Substitutions in a minibinder against a lipocalin-like protein from Hymenobacter

Target, a lipocalin-like domain-containing protein from Hymenobacter (possibly one domain of it): MKPTLLLRLAAIALLGACTKQDTPPDDRNLLIGKDWMRSGGTITSNGTVKDVYADLSPCDQDDFLRFEEADRLLYDEGLSRCNPATPQTLEGTWFLAEEGRLLNIDIGSGLRGERQITELTESRLSLSYTSAGKLYVLSFTRR
Starting binder, a 64-residue minibinder: GPSAEEIDRIRELLEDFMEVLFGVPVDPKLRNRSDYRYFADKFFGDDPEKARLAEALLASLPPD

Folding the sequences together gives this model.
Amino acid sequence: MKPTLLLRLAAIALLGACTKQDTPPDDRNLLIGKDWMRSGGTITSNGTVKDVYADLSPCDQDDFLRFEEADRLLYDEGLSRCNPATPQTLEGTWFLAEEGRLLNIDIGSGLRGERQITELTESRLSLSYTSAGKLYVLSFTRR
Amino acid sequence: GPSAEEIDRIRELLEDFMEVLFGVPVDPKLRNRSDYRYFADKFFGDDPEKARLAEALLASLPPD
């Protein structure tokens, strides 16, 4: 029996042991009280990625989300609006499910539904969902 | 007036923004003039030519 195989099997077992070495991050603390600026938006279909965020005017590239206590969520147009007649801020709701893996959001006339949190750090937030065989990914960077 | 091809191009761009950035379903049977109005005003308000095309698009949609 090769030592390399035994070591690899032992490493797999150690990784699978799932000890309480790290408590999962408190996703609420990472999310709340920060301005999460849009930084990306893609759709993947049949292995082809289309970058939709790159097509935005700069006045829409600076939109941000703000998660607050009492399940309050703001969608804000940022420093500039492409159309000053549109609301500066939309208010909605949010909550986490599945031990923080899923984010549910509801902002009025759009941006609603359940999304998987695929990245959440002090500076980055990525959300995804799948519909009709397509993968949608939204990316935000903390201001 | 705007050509059908120009209107189709602005519609496709608007629908990409709606579907990808806001998760709004883009089903021809479920098109909602109020949603298209809001998003067209939001995304094209800084570009008079795109705004003109968006008005023609909106006029072609069924009422809510």
């Amino acid at each position: 029996m090769k030592p390399t195989l035994l070591l690899r099997l032992a490493a797999i077992a150690l990784l699978g042991a799932c000890t309480k070495q790290d408590t999962p991050p408190d996703d609420r603390n990472l999310l709340i009280g920060k301005d999460w600026m849009r930084s990306g938006g893609t759709i993947t279909s049949n292995g082809t990625v289309k970058d939709v965020y790159a097509d935005l005017s700069p006045c829409d590239q600076d939109d941000f989300l703000r998660f607050e206590e009492a399940d309050r969520l703001l969608y804000d147009e940022g420093l500039s609006r492409c159309n000053p007649a549109t609301p500066q801020t939309l208010e909605g709701t949010w909550f986490l499910a599945e031990e923080g893996r899923l984010l549910n959001i509801d902002i009025g006339s759009g941006l609603r539904g359940e999304r998987q949190i695929t990245e959440l750090t002090e500076s980055r937030l990525s959300l995804s969902y799948t519909s009709a065989g397509k993968l949608y990914v939204l990316s935000f960077t903390r201001r | 007036g705007p050509s059908a091809e120009e209107i189709d191009r602005i519609r496709e761009l608007l629908e990409d923004f709606m579907e990808v950035l806001f998760g709004v379903p883009v089903d021809p049977k479920l098109r909602n003039r109020s949603d298209y109005r809001y998003f067209a005003d939001k995304f094209f308000g800084d570009d008079p030519e795109k705004a003109r095309l968006a008005e023609a698009l909106l006029a072609s949609l069924p009422p809510d």

The effects described here, structures and outcomes alike, come from a structural model; they are likely, but none has been measured.

The target site mixes three kinds of surface. There is a greasy patch around V52, L56 and L138, with I43 nearby. There are charged residues: K50 and R38 are positive, while D55, D60, D63 and E77 are negative. And there is a loop, S109 to R112, that offers backbone polar groups. The binder meets this site with two helices and the loops that follow them. On helix 1, L13 rests against D55, D16 forms a salt bridge with K50, and F17, V20 and L21 cover V52 and its neighbors. F22, just after that helix, sits on Y75 and L111. On helix 2, K42 forms salt bridges with D60, D63 and E77, and F43 lies on L56 and D60. In the loop beyond, D46 hydrogen-bonds to S57.

Each design below changes a few binder residues of the parent, which is the best design so far. A design predicted to bind better becomes the new parent; otherwise the parent stays.

The first design combines L21->A and D41->E. In the parent, L21 lies against the target's V52 and L56, and its backbone hydrogen-bonds to R38. D41 uses its backbone to hydrogen-bond to N83. What this pair does to binding, relative to the parent, is predicted to be a reduction, so the parent stays. A21 only grazes R38 and Y75, while E41 keeps its bond to N83. The likelier cause is the lost greasy bulk at position 21, though the two substitutions are not tested apart.

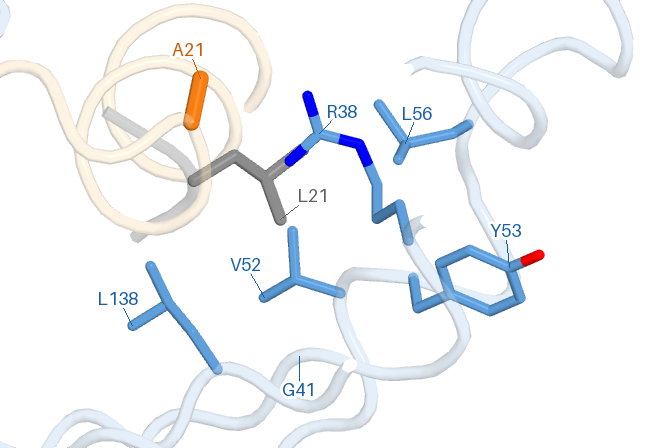
L21->A on the binder, with the old side chain in gray, the new one in orange, and target residues R38, G41, V52, Y53, L56 and L138 in blue. The close-ups each come from a single predicted structure, whose polar contacts are dashed; the text goes by what most predictions agree on, which may be fewer bonds.

The next design carries F17->M, F22->T, Y38->F and D46->G. F17 touches V52, D55 and L56; F22 touches Y75 and L111; Y38 sits loosely near P87 and L90; D46 hydrogen-bonds to S57 and lies against C59 and C82. Given these four changes, the model would expect binding that is greatly diminished, and the parent stays. It no longer places the binder with confidence, so there are no new contacts to read. One plausible reason is that two aromatic rings leave a greasy surface at once.

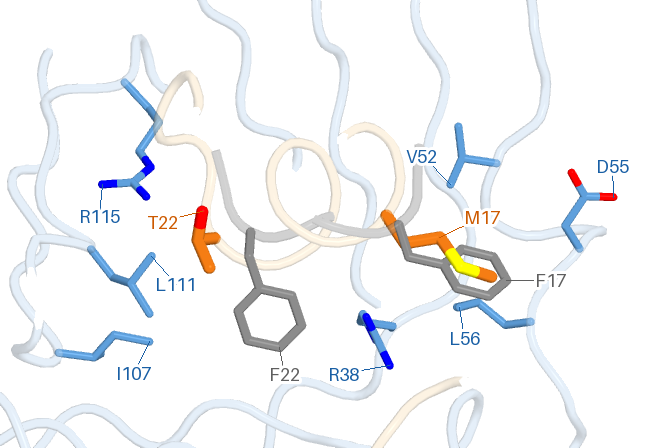
F17->M and F22->T on the binder, near target residues R38, V52, D55, L56, I107, L111 and R115.

Now take D16->S, F22->L and K42->Y. In the parent, D16 pairs with K50 and touches V52, F22 covers Y75 and L111, and K42 pairs with D60, D63 and E77. Under this trio, affinity for the target is predicted to go down sharply, and the parent is kept. The binding pose is again uncertain. Both charged substitutions give up salt bridges, which probably contributes, but the share of each change is unknown.

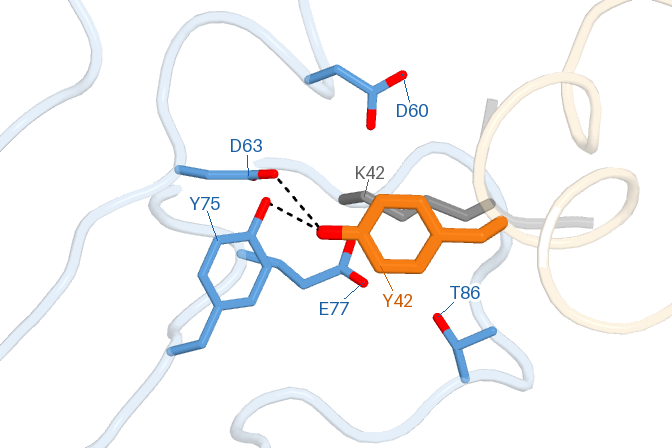
K42->Y on the binder, near target residues D60, D63, Y75, E77 and T86.

Another design has L13->M, D16->T, D35->G and F39->E. L13 rests on D55 and D16 pairs with K50, while D35 and F39 make only light contact with the loop at S109 and G110. What this combination does to binding, relative to the parent, is a large predicted reduction; the parent stays. The model finds no reliable placement. Threonine has no charge to offer K50, which may be part of the problem.

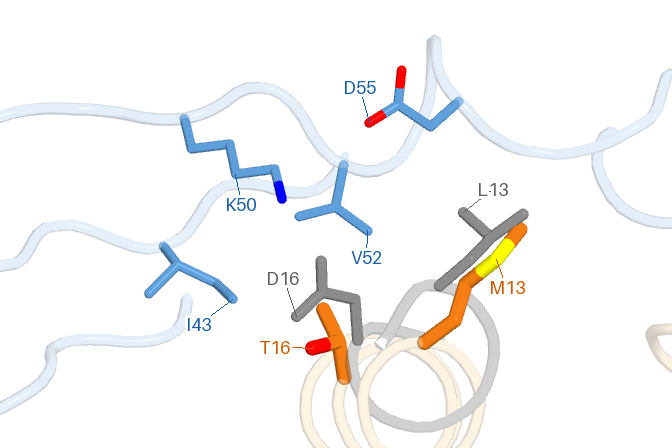
L13->M and D16->T on the binder, near target residues I43, K50, V52 and D55.

The next design pairs L21->F with F22->G. L21 covers V52 and L56, with its backbone bonded to R38; F22 covers Y75 and L111. Given L21->F and F22->G, the model would expect binding that is improved, and this design becomes the parent. F21 reaches R38, G41, V52, Y53, L56 and L138, and G22 forms a backbone-to-backbone hydrogen bond with R112. The larger aromatic ring probably buries more greasy surface than leucine did, although the glycine may also help.

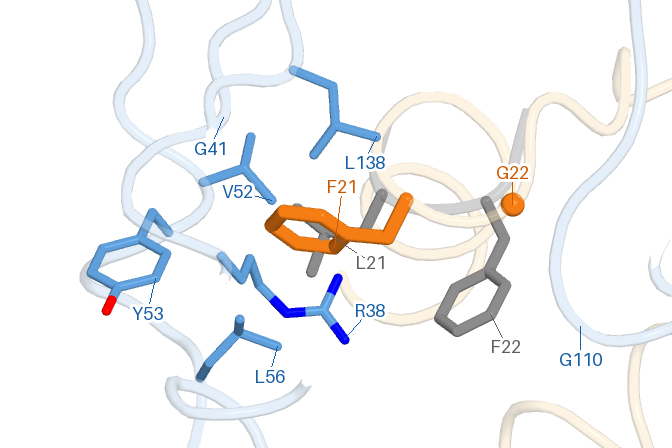
L21->F and F22->G on the binder, near target residues R38, G41, V52, Y53, L56, G110 and L138.

From this parent, a design makes F21->I and F43->V. F21 has the broad contacts just described, and F43 lies on L56 and D60. Under F21->I and F43->V, affinity for the target is predicted to go down, so the parent stays. I21 keeps only R38, and V43 makes no more than glancing contact with L56 and D60. Both new side chains are greasy but smaller, so lost contact area is the likely reason.

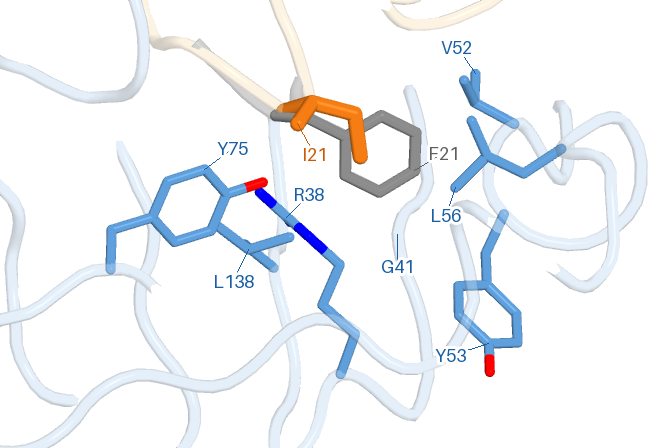
F21->I on the binder, near target residues R38, G41, V52, Y53, L56, Y75 and L138.

Next come G23->N, D35->E and G45->S. G23 sits lightly near R112, R115 and Y129; D35 forms a salt bridge with R112; G45 is close to C82 and N83. What these three do to binding, relative to the parent, is predicted to improve it, and the design becomes the new parent. N23's side chain hydrogen-bonds to the backbone of S109, L111 and R112. S45 lies against N83, while E35 loses the contact with R112. The polar asparagine side chain plausibly suits the exposed backbone of this loop, though the three changes arrive together.

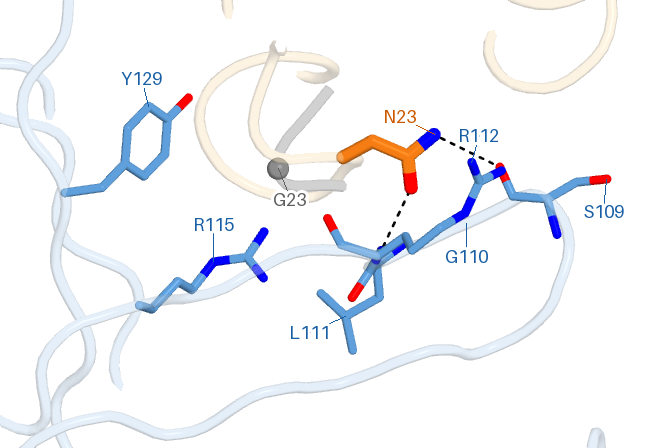
G23->N on the binder, near target residues S109, G110, L111, R112, R115 and Y129.

The following design tries G22->V, P28->Q and D46->H. The backbone of G22 hydrogen-bonds to R115, P28 sits lightly near S131, and D46 hydrogen-bonds to S57 beside C59 and C82. Given these substitutions, the model would expect binding that is diminished, and the parent stays. H46 keeps C59 and C82 but not the bond to S57. N23, though unchanged, gives up its bonds to the backbone of S109 and L111 and turns to Y129. The bulkier valine next door may disturb it.

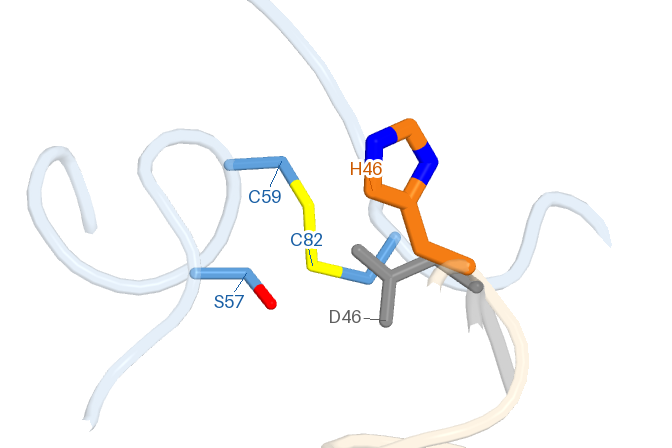
D46->H on the binder, near target residues S57, C59 and C82.

Then G22->F, N23->G and S45->G are made together. G22 has its backbone bond to R115, N23 holds the backbone of S109, L111 and R112, and S45 rests on N83. Under this trio, affinity for the target is predicted to go down; the parent stays. F22 covers Y75, G110 and L111, but G23 has no side chain with which to hold the loop. Losing those hydrogen bonds is a likely reason, and the added aromatic contact does not appear to make up for it.

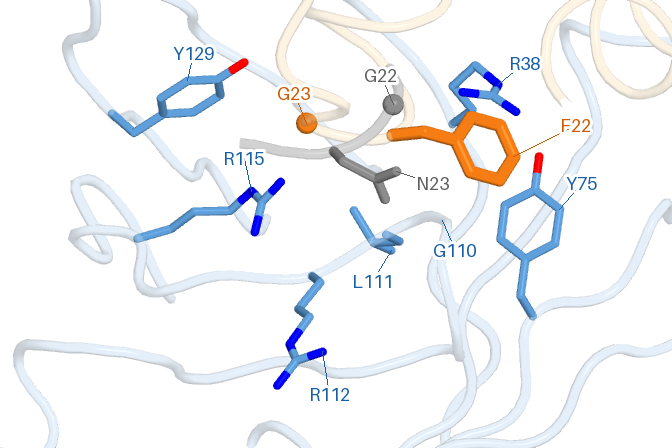
G22->F and N23->G on the binder, near target residues R38, Y75, G110, L111, R112, R115 and Y129.

A different set is E19->F, F43->L and D46->N. E19 touches Y136 and its backbone bonds to Y129, F43 covers L56 and D60, and D46 bonds to S57. What this set does to binding, relative to the parent, is a large predicted reduction, so the parent stays. F19 keeps both of E19's contacts. L43, however, loses L56, and N46 loses S57 and C59. The smaller side chain at 43 and the missing bond at 46 are both candidate causes.

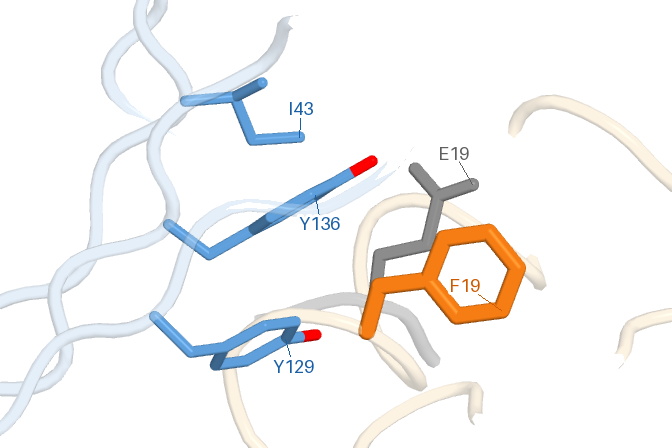
E19->F on the binder, near target residues I43, Y129 and Y136.

The next design makes D16->W, V20->Q, K42->R and F43->R. D16 pairs with K50 and touches I43 and V52; V20 lies on G41, I43 and V52; K42 pairs with D60, D63 and E77; F43 covers L56 and D60. Given these four, the model would expect binding that is greatly diminished, and the parent stays. The binder shifts on the target. W16 spreads over R38, I43, V52, L56, Y136 and L138, and R43 takes over the three acidic partners while R42 moves to T86. These contacts look generous, so they do not by themselves explain the drop.

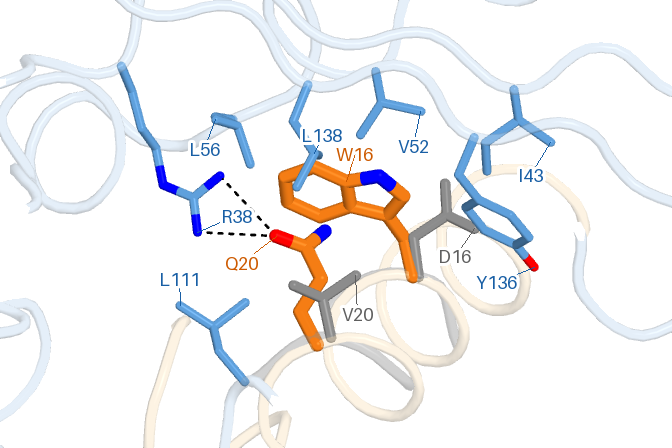
D16->W and V20->Q, with the old binder laid onto the new pose, near target residues R38, I43, V52, L56, L111, Y136 and L138.

Another design carries D16->Y and F17->R. D16 has its salt bridge with K50, and F17 lies against V52, D55 and L56. Under D16->Y and F17->R, affinity for the target is predicted to go down by a large margin; the parent stays. The binder shifts here too. Y16 hydrogen-bonds to D55, and R17 hydrogen-bonds to S57. The new polar contacts probably cannot replace both the charge pairing and the greasy cover.

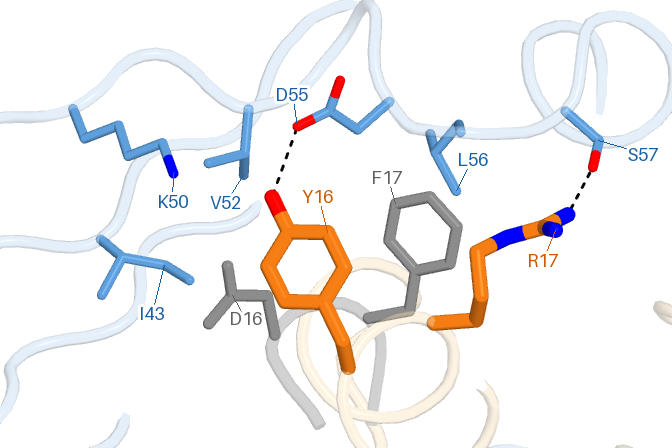
D16->Y and F17->R on the binder, near target residues I43, K50, V52, D55, L56 and S57.

Next are E19->R, N32->I, Y38->A and D46->H. E19 touches Y136 and its backbone bonds to Y129, N32 touches nothing, Y38 rests on S109, and D46 bonds to S57. What this group does to binding, relative to the parent, is predicted to improve it, so it becomes the new parent. R19 keeps E19's contacts, I32 and A38 touch nothing steadily, and H46 keeps the bond to S57 while also lying against it, C59 and C82. The contacts do not show which change matters most.

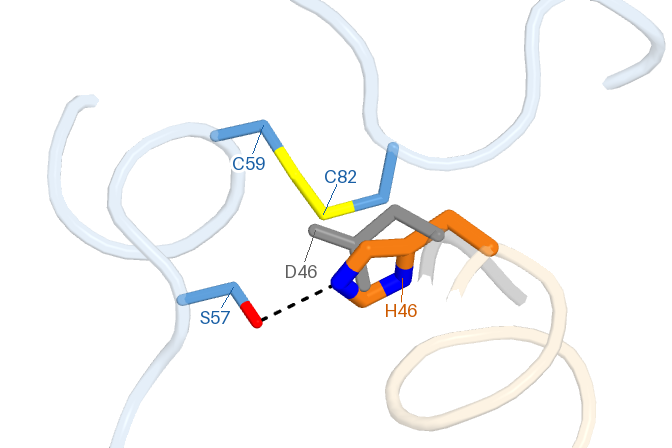
D46->H on the binder, near target residues S57, C59 and C82.

From this parent comes a design with L13->D, D16->T and F21->A. L13 rests on D55, D16 pairs with K50, and F21 covers the greasy patch. Given these three, the model would expect binding that is greatly diminished, and the parent stays. No trustworthy pose emerges. D13 would bring a negative charge toward the negative D55, one likely penalty among several.

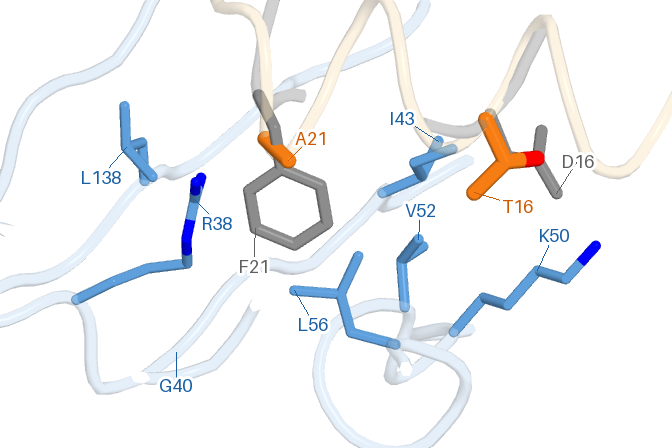
D16->T and F21->A, with the variant laid onto the earlier design's pose, near target residues R38, G40, I43, K50, V52, L56 and L138.

The next design has F17->Y, R19->Q, G22->F and S45->G. F17 covers V52, D55 and L56; R19 touches Y136; G22 bonds to R115 through its backbone; S45 is only close to N83. Under these four, affinity for the target is predicted to go down strongly, and the parent stays. Y17 keeps V52 and L56 and hydrogen-bonds to the backbone of D55, Q19 hydrogen-bonds to Y136, and F22 covers Y75, G110 and L111. Meanwhile N23 loses its bond to the backbone of L111 and turns to R115 and Y129. Crowding from F22 may be responsible for that move.

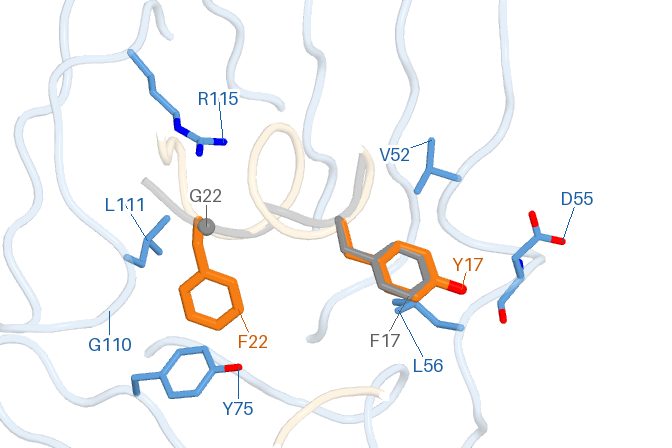
F17->Y and G22->F on the binder, near target residues V52, D55, L56, Y75, G110, L111 and R115.

Then R19->N, F21->E, K42->H and F43->Y are combined. R19 touches Y136, F21 covers the greasy patch, K42 pairs with D60, D63 and E77, and F43 lies on L56 and D60. What this combination does to binding, relative to the parent, is a large predicted reduction; the parent stays. N19 and Y43 keep their predecessors' contacts. E21 gains a salt bridge with R38 but leaves G41, V52, Y53 and L56, and H42 keeps only D60. A charged side chain suits the greasy patch poorly, which probably counts against E21.

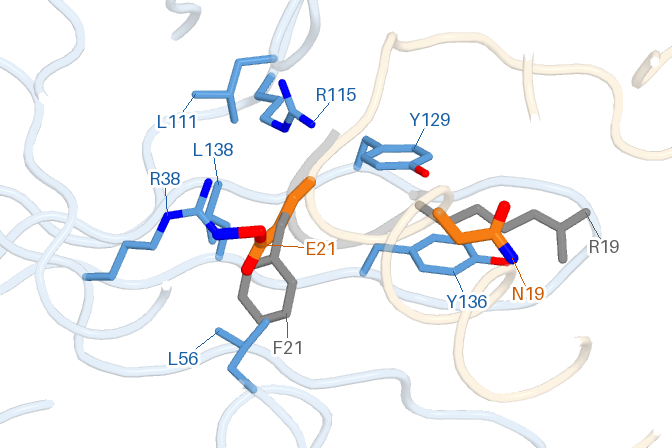
R19->N and F21->E on the binder, near target residues R38, L56, L111, R115, Y129, Y136 and L138.

A further design makes V20->R, F21->Q, N23->L and S45->H. V20 lies on G41, I43 and V52, F21 covers the patch beside it, N23 bonds to the backbone of L111 and R112, and S45 is near N83. Given these changes, the model would expect binding that is greatly diminished, and the parent stays. Its placement of the binder is not reliable. Polar side chains at 20 and 21 probably fit the greasy patch badly, and L23 cannot form asparagine's hydrogen bonds.

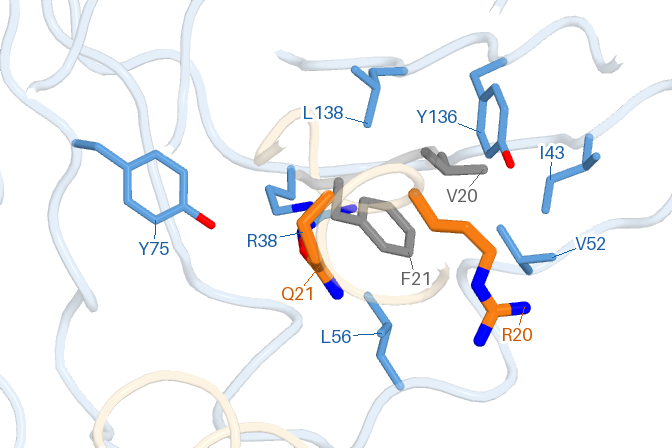
V20->R and F21->Q on the binder, near target residues R38, I43, V52, L56, Y75, Y136 and L138.

The best design overall is therefore the parent set by E19->R, N32->I, Y38->A and D46->H, which also carries L21->F, F22->G, G23->N, D35->E and G45->S. It is predicted to bind far better than the starting binder.

Best binder: GPSAEEIDRIRELLEDFMRVFGNVPVDPKLRIRSEYRAFADKFFSHDPEKARLAEALLASLPPD

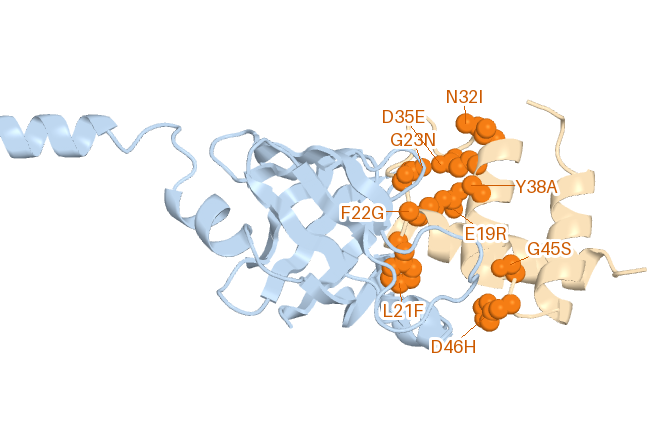
The whole complex, with the target in pale blue, the binder in pale orange, and the side chains that differ from the starting binder as orange spheres.

What does this target want from a binder? The predictions favor a greasy face on helix 1, with phenylalanine at 17 and 21 and valine at 20, set against V52, L56 and their neighbors. At 21, every design with a smaller or polar replacement for phenylalanine falls behind. Position 13 favors leucine beside D55. Position 16 favors aspartate facing K50; serine, threonine, tryptophan and tyrosine all appear in designs predicted to be much weaker, though always with other changes. On helix 2, lysine at 42 suits the acidic group D60, D63 and E77, and phenylalanine at 43 suits L56.

In the loop after helix 1, the predictions favor a small glycine at 22 followed by asparagine at 23, whose side chain can hold the target's backbone. Bulk at 22 is best avoided once that asparagine is in place. Other positions are less settled. Histidine at 46 appears in both a weaker and a stronger design, so its value seems to depend on its company and perhaps on keeping the bond to S57. At 19, arginine sits in the best design, but the contacts hardly change with the side chain. Because most substitutions were made in groups, these are leanings to test one at a time, not rules.